# Side-chain swaps in a minibinder against SecY-interacting protein

The starting design was a 78-residue minibinder that laid three strands and a long loop against its target, the SecY-interacting protein of Gammaproteobacteria. All structures and outcomes described here are computational predictions, untested by experiment.

Target sequence: MPGQFHQQFTEFVESYQKQHPTLLSWVDPEHHSPCQYGEVLDGEVHWRPVKAVPTLDLAKTQHALELEFPEQLTEFYTSYFGGGLKVQHERGELELLMSWHQADFERLQQNIIAHILMKRRLKQRETVFIAATDHDDYLISVLVATGEVYLEKVGMEVKDLLAPDLATFLQQLSF

Starting binder sequence: DIERFLDEVLSPEERRKLLKKVDVLRELSSSSSSGGRSFLNLFYVEITTSSGKTVLVTTRENKDGEPKIVFAAVLDAN

Predicted starting complex, target first:
Amino acid sequence: MPGQFHQQFTEFVESYQKQHPTLLSWVDPEHHSPCQYGEVLDGEVHWRPVKAVPTLDLAKTQHALELEFPEQLTEFYTSYFGGGLKVQHERGELELLMSWHQADFERLQQNIIAHILMKRRLKQRETVFIAATDHDDYLISVLVATGEVYLEKVGMEVKDLLAPDLATFLQQLSF
Amino acid sequence: DIERFLDEVLSPEERRKLLKKVDVLRELSSSSSSGGRSFLNLFYVEITTSSGKTVLVTTRENKDGEPKIVFAAVLDAN
């Protein structure tokens, strides 16, 4: 059953698509994405977000980590295939991560697991990244225990709170 | 700053061993996806120094597929 965040995120993605009717992303020559359409030009291809429910789920990842993810986080990663959403925040530019195709979702899950294992190795609270920033060593992440959204420096305990949950965080973004 | 830290905690030989581990992990996880899309290709590598310390390094691939070290630390004893 889709939650209240799923509807909010759907509206967010639809608004993004209306504001950016022409979206480009790098083509993956080895795996076709359900998002891509038209001709490939200079390694890029047009794309549109494509709903991924029920194709994508995080059950294996949650089982492997013995964790339950906040519902908003699960809905964020499983609602769409896409090339990522480039957005503005008062703190800087960021790109909300999306899986380009199934193979990319499998790699994303491996990266999520590796990140959480690192947090555990460092005796830090577990987070899941949701966005890249304009700095290589900073991520936007969700604290698994609470659903809070942080600006996270790779390798450091989270301390710089951006929003109490993903729903609120999305309201802080523009495009 | 990370380079200076690694020079202080690793011998040149240990640093070369670390970089080899990064290369092996990259090859084992070789992606069928091409760049730009998965911006968080994070690799986590541990090495034990001759003094018995454990050093954790996190790397990230840039869009050209080149690894960049974004974090390094000496891990506390168990």
């Amino acid at each position: 059953m889709p939650g209240q965040f799923h509807q909010q995120f759907t509206e967010f993605v639809e608004s993004y698509q209306k504001q950016h009717p022409t979206l480009l992303s790098w083509v993956d020559p080895e795996h076709h994405s359900p998002c891509q359409y038209g001709e490939v030009l200079d390694g890029e291809v047009h794309w549109r977000p494509v709903k991924a429910v029920p194709t994508l789920d995080l059950a294996k990842t949650q089982h492997a980590l013995e964790l339950e993810f906040p519902e908003q986080l699960t809905e964020f990663y499983t609602s769409y295939f896409g090339g990522g959403l480039k957005v503005q925040h008062e703190r800087g530019e960021l790109e909300l991560l999306m899986s380009w195709h199934q193979a990319d979702f499998e790699r994303l899950q491996q990266n999520i697991i590796a990140h959480i294992l690192m947090k555990r190795r460092l005796k830090q609270r577990e987070t899941v990244f949701i966005a890249a920033t304009d700095h290589d060593d900073y991520l936007i992440s969700v604290l698994v225990a609470t659903g809070e959204v942080y600006l996270e420096k790779v390798g450091m305990e989270v301390k710089d709170l951006l929003a109490p949950d993903l729903a609120t965080f999305l309201q802080q973004l523009s495009f | 700053d990370i380079e200076r830290f690694l020079d202080e905690v690793l011998s040149p030989e240990e640093r070369r061993k670390l970089l080899k581990k990064v290369d092996v992990l990259r090859e084992l996880s070789s992606s069928s996806s091409s760049g730009g899309r998965s911006f968080l290709n994070l690799f986590y590598v541990e090495i034990t120094t001759s003094s018995g310390k454990t050093v954790l390094v996190t790397t990230r691939e840039n869009k050209d597929g080149e690894p960049k070290i974004v974090f390094a630390a000496v891990l506390d004893a168990n």

Binder Phe39, Leu40 and Leu42 covered a hydrophobic patch formed by target Leu97, Phe129 and Leu139. Binder Tyr44 lay along a target helix, hydrogen bonding to its His115, while binder Thr58, Val70 and Phe71 gathered around target Val154. Salt bridges joined binder Glu46 to target Arg121 and binder Lys68 to target Asp136.

Every swap was made in the binder, and each round was compared with the baseline, the best design up to that point.

## 1. Gly35→Pro

Gly35→Pro left the modelled interface essentially unchanged and was not kept. The loop glycine had grazed target Trp26, and proline added only a faint contact with neighbouring Val27.

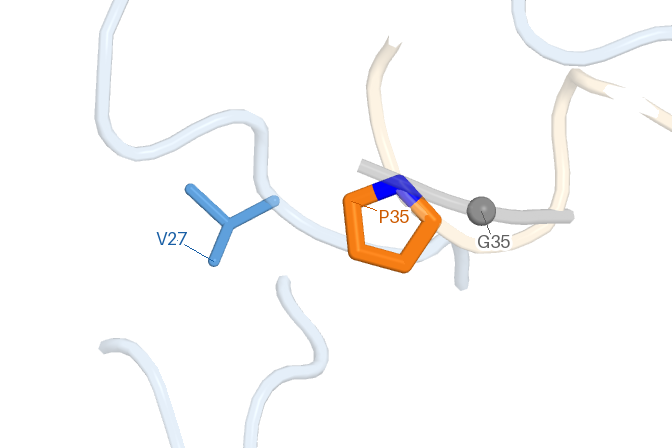
Gly35→Pro beside target Val27, with the old side chain in gray, the new one in orange and the target in blue. Each close-up shows one of several predicted models, with close polar atoms joined by dashes; the discussion ignores those that don't recur across predictions.

## 2. Ser33→Ala

With Ser33→Ala, the modelled interface held level, so the baseline stood. This loop position lost its marginal contacts with target Asp104 and Arg107. Binder Arg37 also lost its hydrogen bonds to target Ser25 and Trp26, which suggested that they contributed little.

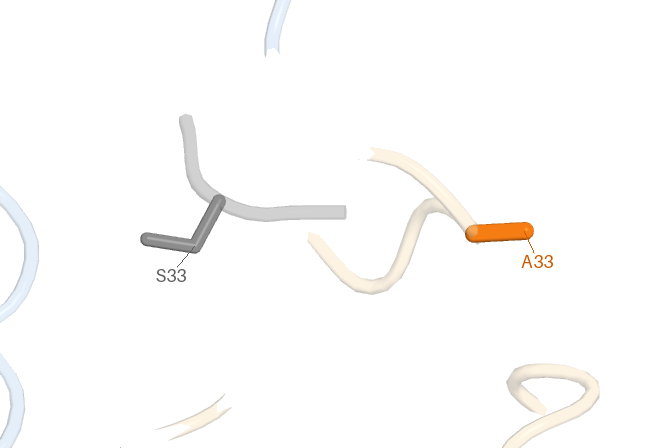
Ser33→Ala, with the old binder laid onto the new pose and no target residue near enough to draw.

## 3. Ser32→Arg, Leu40→Tyr, Phe71→Tyr, Leu75→Trp

The modelled interface deteriorated under these swaps, which were discarded. The binder could not be placed reliably, leaving its new contacts unknown. Binder Leu40 and Phe71 had occupied largely nonpolar sites where a tyrosine hydroxyl might be hard to accommodate, but neither swap was tested alone.

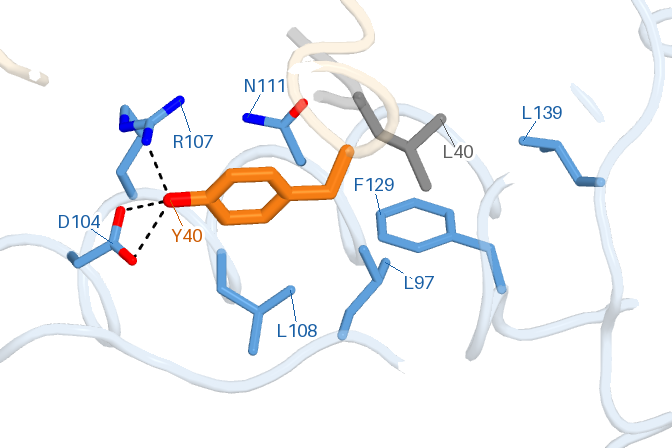
Leu40→Tyr among target residues including Leu97, Phe129 and Leu139.

## 4. Tyr44→Lys, Val70→Phe, Phe71→His, Leu75→Val

This combination caused a large deterioration in the modelled interface and was dropped. No dependable pose emerged. Lysine removed the ring that had rested on target Ala114, His115 and Met118, while the swaps at binder positions 70 and 71 altered bulk and polarity beside target Val154. Any of the changes could have contributed.

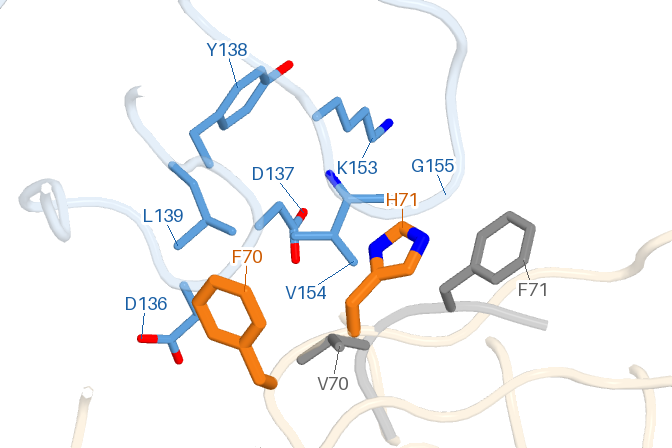
Val70→Phe and Phe71→His near target Asp136, Asp137, Val154 and Gly155.

## 5. Ser33→Ala, Gly36→Pro, Phe39→Gly

Together these loop swaps improved the modelled interface and entered the baseline. The contacts did not explain why. Binder Phe39 had leaned on target Glu95 and Leu97, whereas glycine only skimmed Leu97 and Ala132, and the new alanine and proline touched the target lightly. Stiffening the backbone at one point and freeing it at another may have favored a better loop shape.

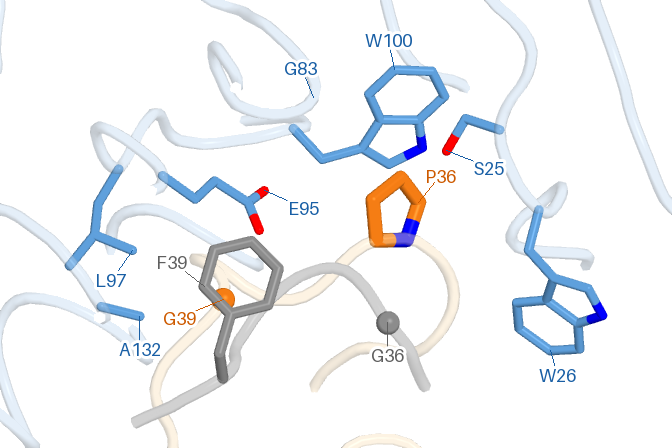
Phe39→Gly and Gly36→Pro with target residues including Ser25, Trp26, Glu95 and Leu97.

## 6. Pro36→Ile, Arg37→Tyr, Leu42→Ser

The modelled interface deteriorated sharply, and the swaps were set aside. Binder Ile36 gained contacts with target Asp28 and Arg107, while binder Tyr37 stayed peripheral. At position 42, serine lost leucine's packing against target Phe129 and its backbone hydrogen bond to target Asn111. Placing a small polar group by the hydrophobic patch was a plausible cost, though not an isolated one.

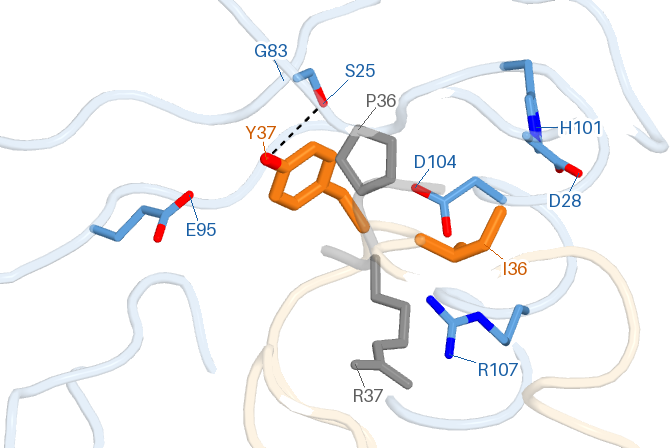
Arg37→Tyr and Pro36→Ile near target Asp28, Asp104 and Arg107.

## 7. Gly35→Pro

Repeated in the revised loop, Gly35→Pro made the modelled interface deteriorate and was not retained. Proline sat more firmly against target Trp26, and binder Arg37 regained its hydrogen bond to target Ser25, so the contacts offered no explanation. The contrast with round 1 suggested a dependence on the surrounding loop, which now included Pro36.

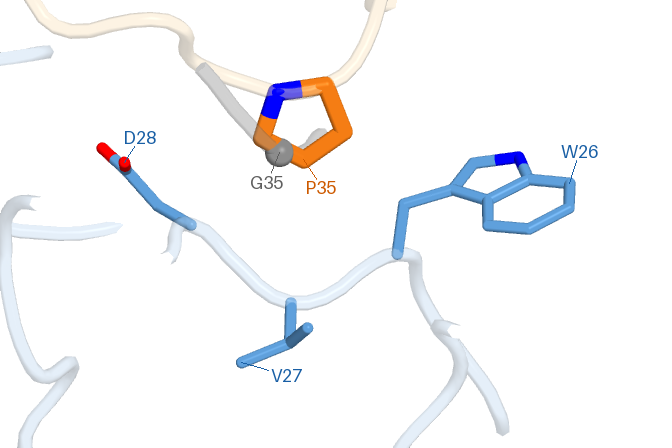
Gly35→Pro alongside target Trp26, Val27 and Asp28.

## 8. Ser34→Asn, Ser38→Glu, Asn62→Gly, Phe71→Leu

A steep deterioration of the modelled interface followed, and the baseline stood. The binder's placement became uncertain. Its Ser38 had hydrogen bonded to target Asp104 and Arg107, and glutamate might have been repelled by the aspartate. Leucine may also have covered target Leu122 and Val154 less fully than phenylalanine had.

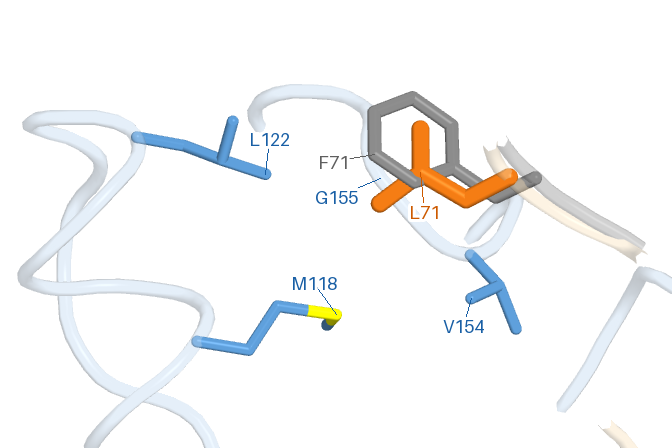
Phe71→Leu with target Met118, Leu122, Val154 and Gly155.

## 9. Ala33→Ser, Pro36→Ser, Leu42→Phe, Ser50→Pro

With this set the modelled interface deteriorated, so none of it was kept. Binder Phe42 reached beyond target Phe129 to Leu139 and Val154, and binder Ser36 hydrogen bonded to target Asp104. However, position 42 lost its backbone bond to target Asn111, and binder Tyr44 lost its bond to target His115. The larger ring may have displaced the strand carrying both residues.

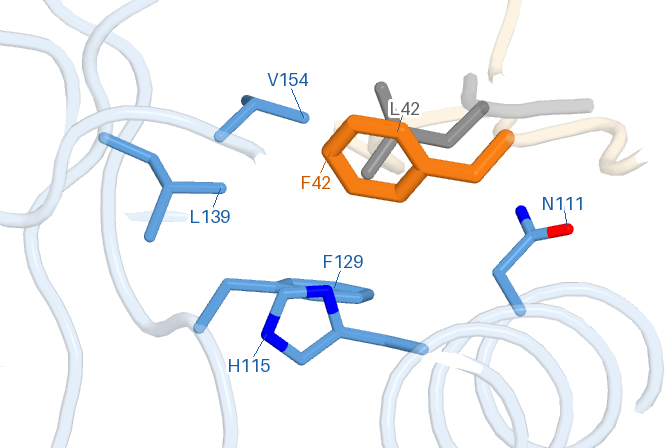
Leu42→Phe amid target Asn111, His115, Phe129, Leu139 and Val154.

## 10. Ser51→Ala

Ser51→Ala made no appreciable difference to the modelled interface and was not adopted. Neither residue made lasting contact with the target from this loop.

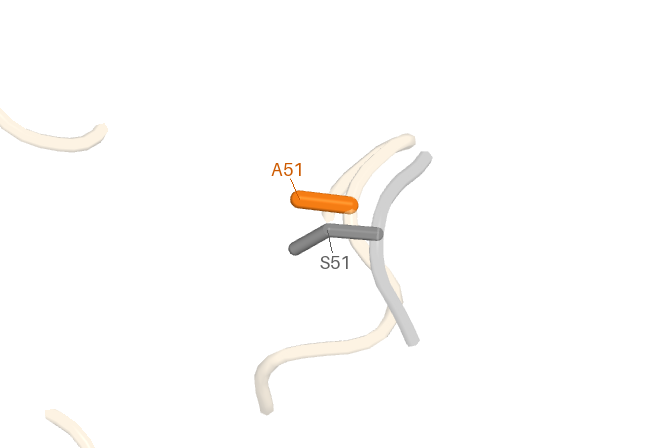
Ser51→Ala, with no target residue close enough to be shown.

## 11. Arg37→Lys

After Arg37→Lys, the modelled interface was much the same, and arginine stayed. Its faint contact with target Asp104 disappeared in the variant, while binder Ser38 gained contacts with target Gly83 and Glu95. The arginine's guanidinium group appeared dispensable in this loop.

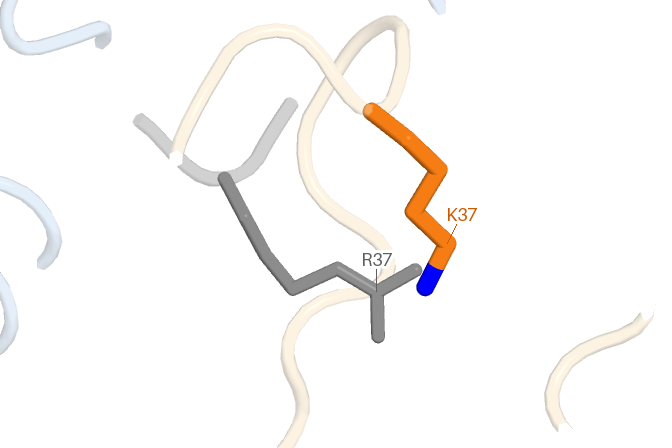
Arg37→Lys, with the old binder superposed on the new pose and no target residue in drawing range.

## 12. Leu40→Val, Leu56→Gln, Lys68→Gln, Leu75→Ile

These swaps led the modelled interface to deteriorate and were discarded. The shorter binder Val40 no longer reached target Leu139, and binder Gln68 lost the salt bridge to target Asp136. Binder positions 56 and 75 changed partners along the target helix. Reduced hydrophobic reach and lost charge pairing were both plausible causes.

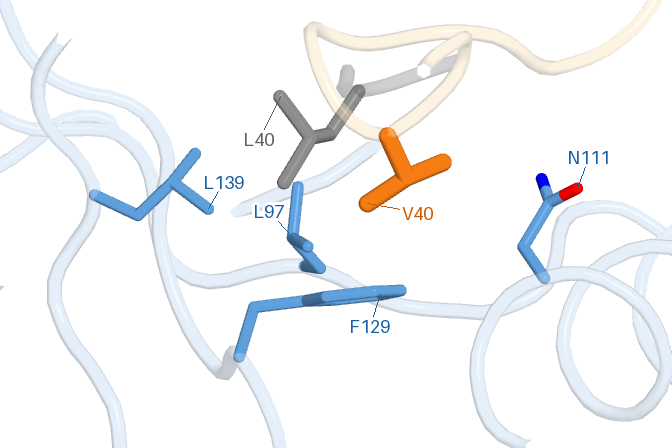
Leu40→Val facing target Leu97, Asn111, Phe129 and Leu139.

## 13. Leu42→Tyr

On its own, Leu42→Tyr brought a deterioration in the modelled interface, and leucine was retained. Tyrosine contacted target Leu139 and Val154 and hydrogen bonded to the backbone of target Asp136, but gave up target Phe129 and the backbone bond to Asn111. As in round 9, a ring here found new partners yet seemed to fit less well than leucine.

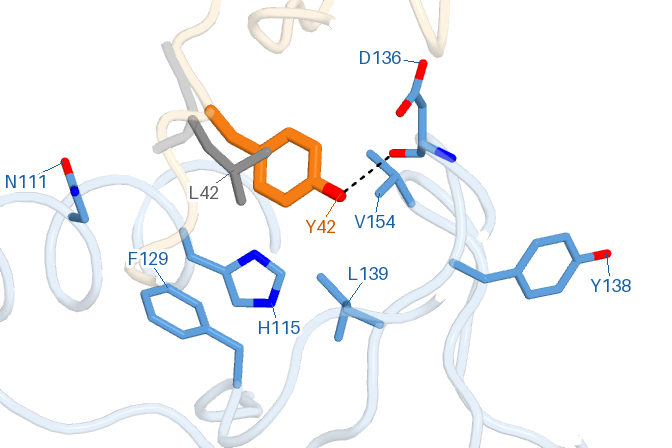
Leu42→Tyr among target residues including Asn111, Phe129, Asp136, Leu139 and Val154.

## 14. Ser32→Leu

The modelled interface improved with Ser32→Leu, which joined the baseline. Serine, in the binder's second helix, had only brushed target His31 and Ala103. Leucine rested against target Arg107, and binder Ala33 settled onto target Asp104. Arginine has a hydrocarbon stem beneath its charged tip, which probably offered leucine a suitable surface.

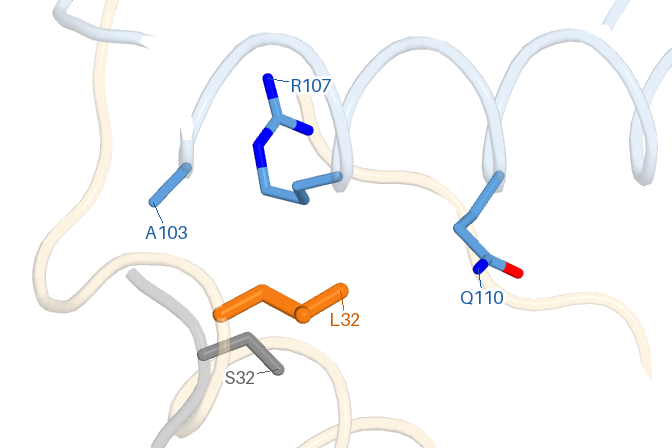
Ser32→Leu beside target Ala103, Arg107 and Gln110.

## 15. Arg37→Lys, Arg60→Glu, Val70→Ala, Phe71→Ser

Here the modelled interface deteriorated severely, and the baseline was unchanged. No trustworthy pose was obtained. Binder Arg60 had hydrogen bonded to the backbone of target His135 and Asp136, so glutamate removed a donor and probably brought like charges together. Alanine and serine also stripped away much of the nonpolar bulk that had met target Val154. These effects could not be separated.

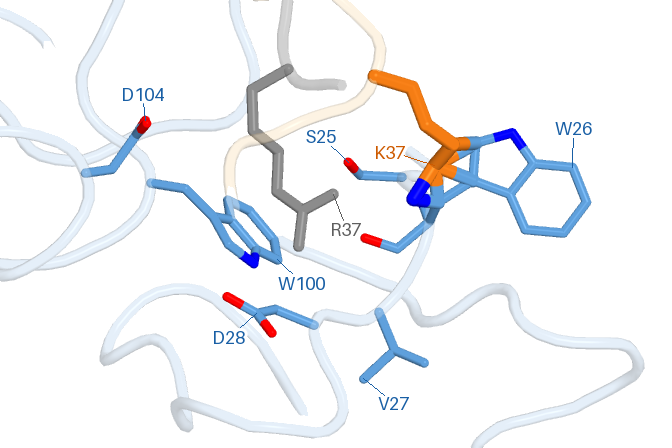
Arg37→Lys near target Ser25, Trp26, Trp100 and Asp104.

## 16. Asn62→Gln

Asn62→Gln improved the modelled interface and was carried forward. The loop asparagine had made no stable contact, whereas glutamine, one methylene longer, just reached target Asp136. Binder Arg60 gained a salt bridge to that aspartate, and binder Leu32 a backbone hydrogen bond to target His31. The benefit may therefore have been mostly indirect.

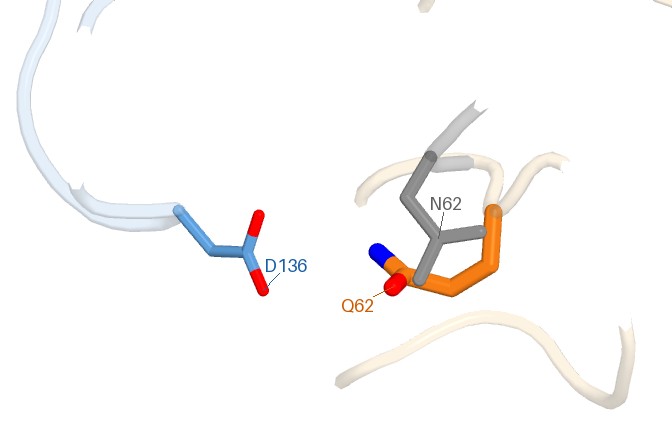
Asn62→Gln next to target Asp136.

## 17. Ser34→Gly, Gly35→Pro, Thr58→Val, Val70→Ile

An improvement in the modelled interface made this variant the baseline. Binder position 34 exchanged hydrogen bonds to target Asp28 for a backbone bond to target Arg107, which also gained bonds from binder Ser29 while losing one from binder Asn41. In the strands, binder Val58 and Ile70 kept their predecessors' partners but offered target Val154 more hydrocarbon.

Binder Pro35 made only light contacts. The adjacent glycine may have helped accommodate it, or the other swaps may have outweighed its cost; no single swap could be credited.

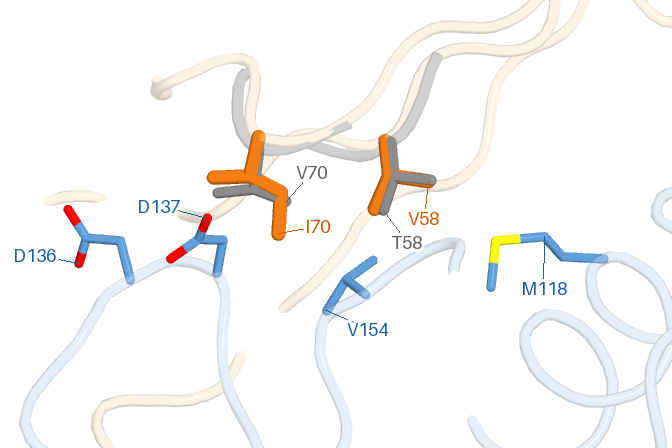
Val70→Ile and Thr58→Val with target Met118, Asp136, Asp137 and Val154.

## 18. Leu40→Val, Asn41→Asp, Val58→Lys

The modelled interface deteriorated with these swaps, which were not kept. Binder Val40 again fell short of target Leu139. Binder Asp41 formed a salt bridge with target Arg107 and a hydrogen bond to target Asn111, but lay near the like charge of target Asp104. Binder Lys58 hydrogen bonded to target His115 while bringing a charge beside the target's nonpolar Met118 and Val154. The added polar bonds apparently did not repay these costs.

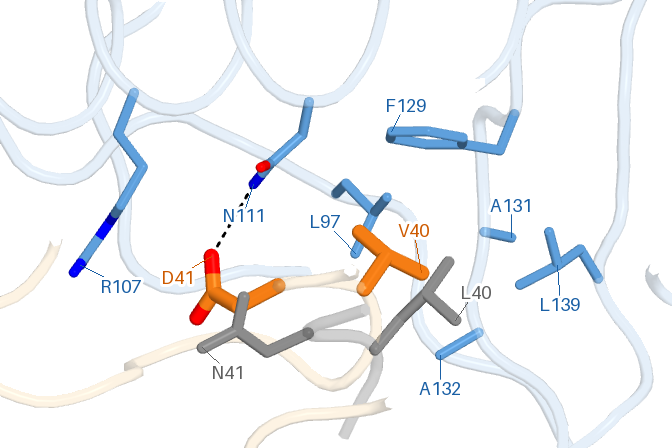
Leu40→Val and Asn41→Asp near target Leu97, Arg107, Asn111, Phe129 and Leu139.

## The best design and what the target favors

The best design came from round 17, with a confidently modelled interface that was greatly improved over the start. It carried Ser32→Leu, Ser33→Ala, Ser34→Gly, Gly35→Pro, Gly36→Pro, Phe39→Gly, Thr58→Val, Asn62→Gln and Val70→Ile.

Final binder sequence: DIERFLDEVLSPEERRKLLKKVDVLRELSSSLAGPPRSGLNLFYVEITTSSGKTVLVVTREQKDGEPKIIFAAVLDAN

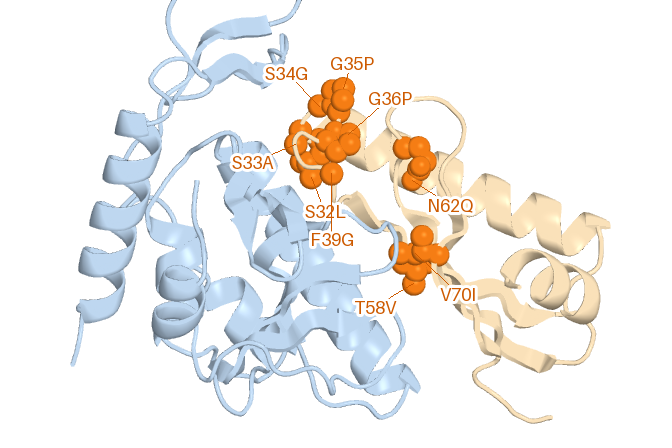
The final complex, with the target in pale blue, the binder in pale orange and side chains that differ from the start as orange spheres.

The predictions favored well-fitted nonpolar side chains at the centre of the interface: binder Leu40 on target Leu97, Phe129 and Leu139, binder Tyr44 along target His115 and Met118, and binder Val58, Ile70 and Phe71 around target Val154. Every variant lacking binder Phe71 lost a reliable pose, although all these positions were changed only in combinations. At binder position 42, leucine was preferred to tyrosine directly, and to serine or phenylalanine within larger sets.

Around that centre, the predictions favored binder Arg60 and Lys68, with Gln62 nearby, facing target Asp136. Target Arg107 was suited by a leucine at binder position 32 and by hydrogen bonds from the adjoining helix and loop. That loop did best with alanine, glycine and proline, though proline's effect depended on its neighbours.

The changes to avoid, as far as the grouped swaps allowed a judgment, were shortening binder Leu40, placing charged or small polar groups against the hydrophobic patches, and removing positive charge near target Asp136. Extra contacts were not favored when they displaced well-fitted ones.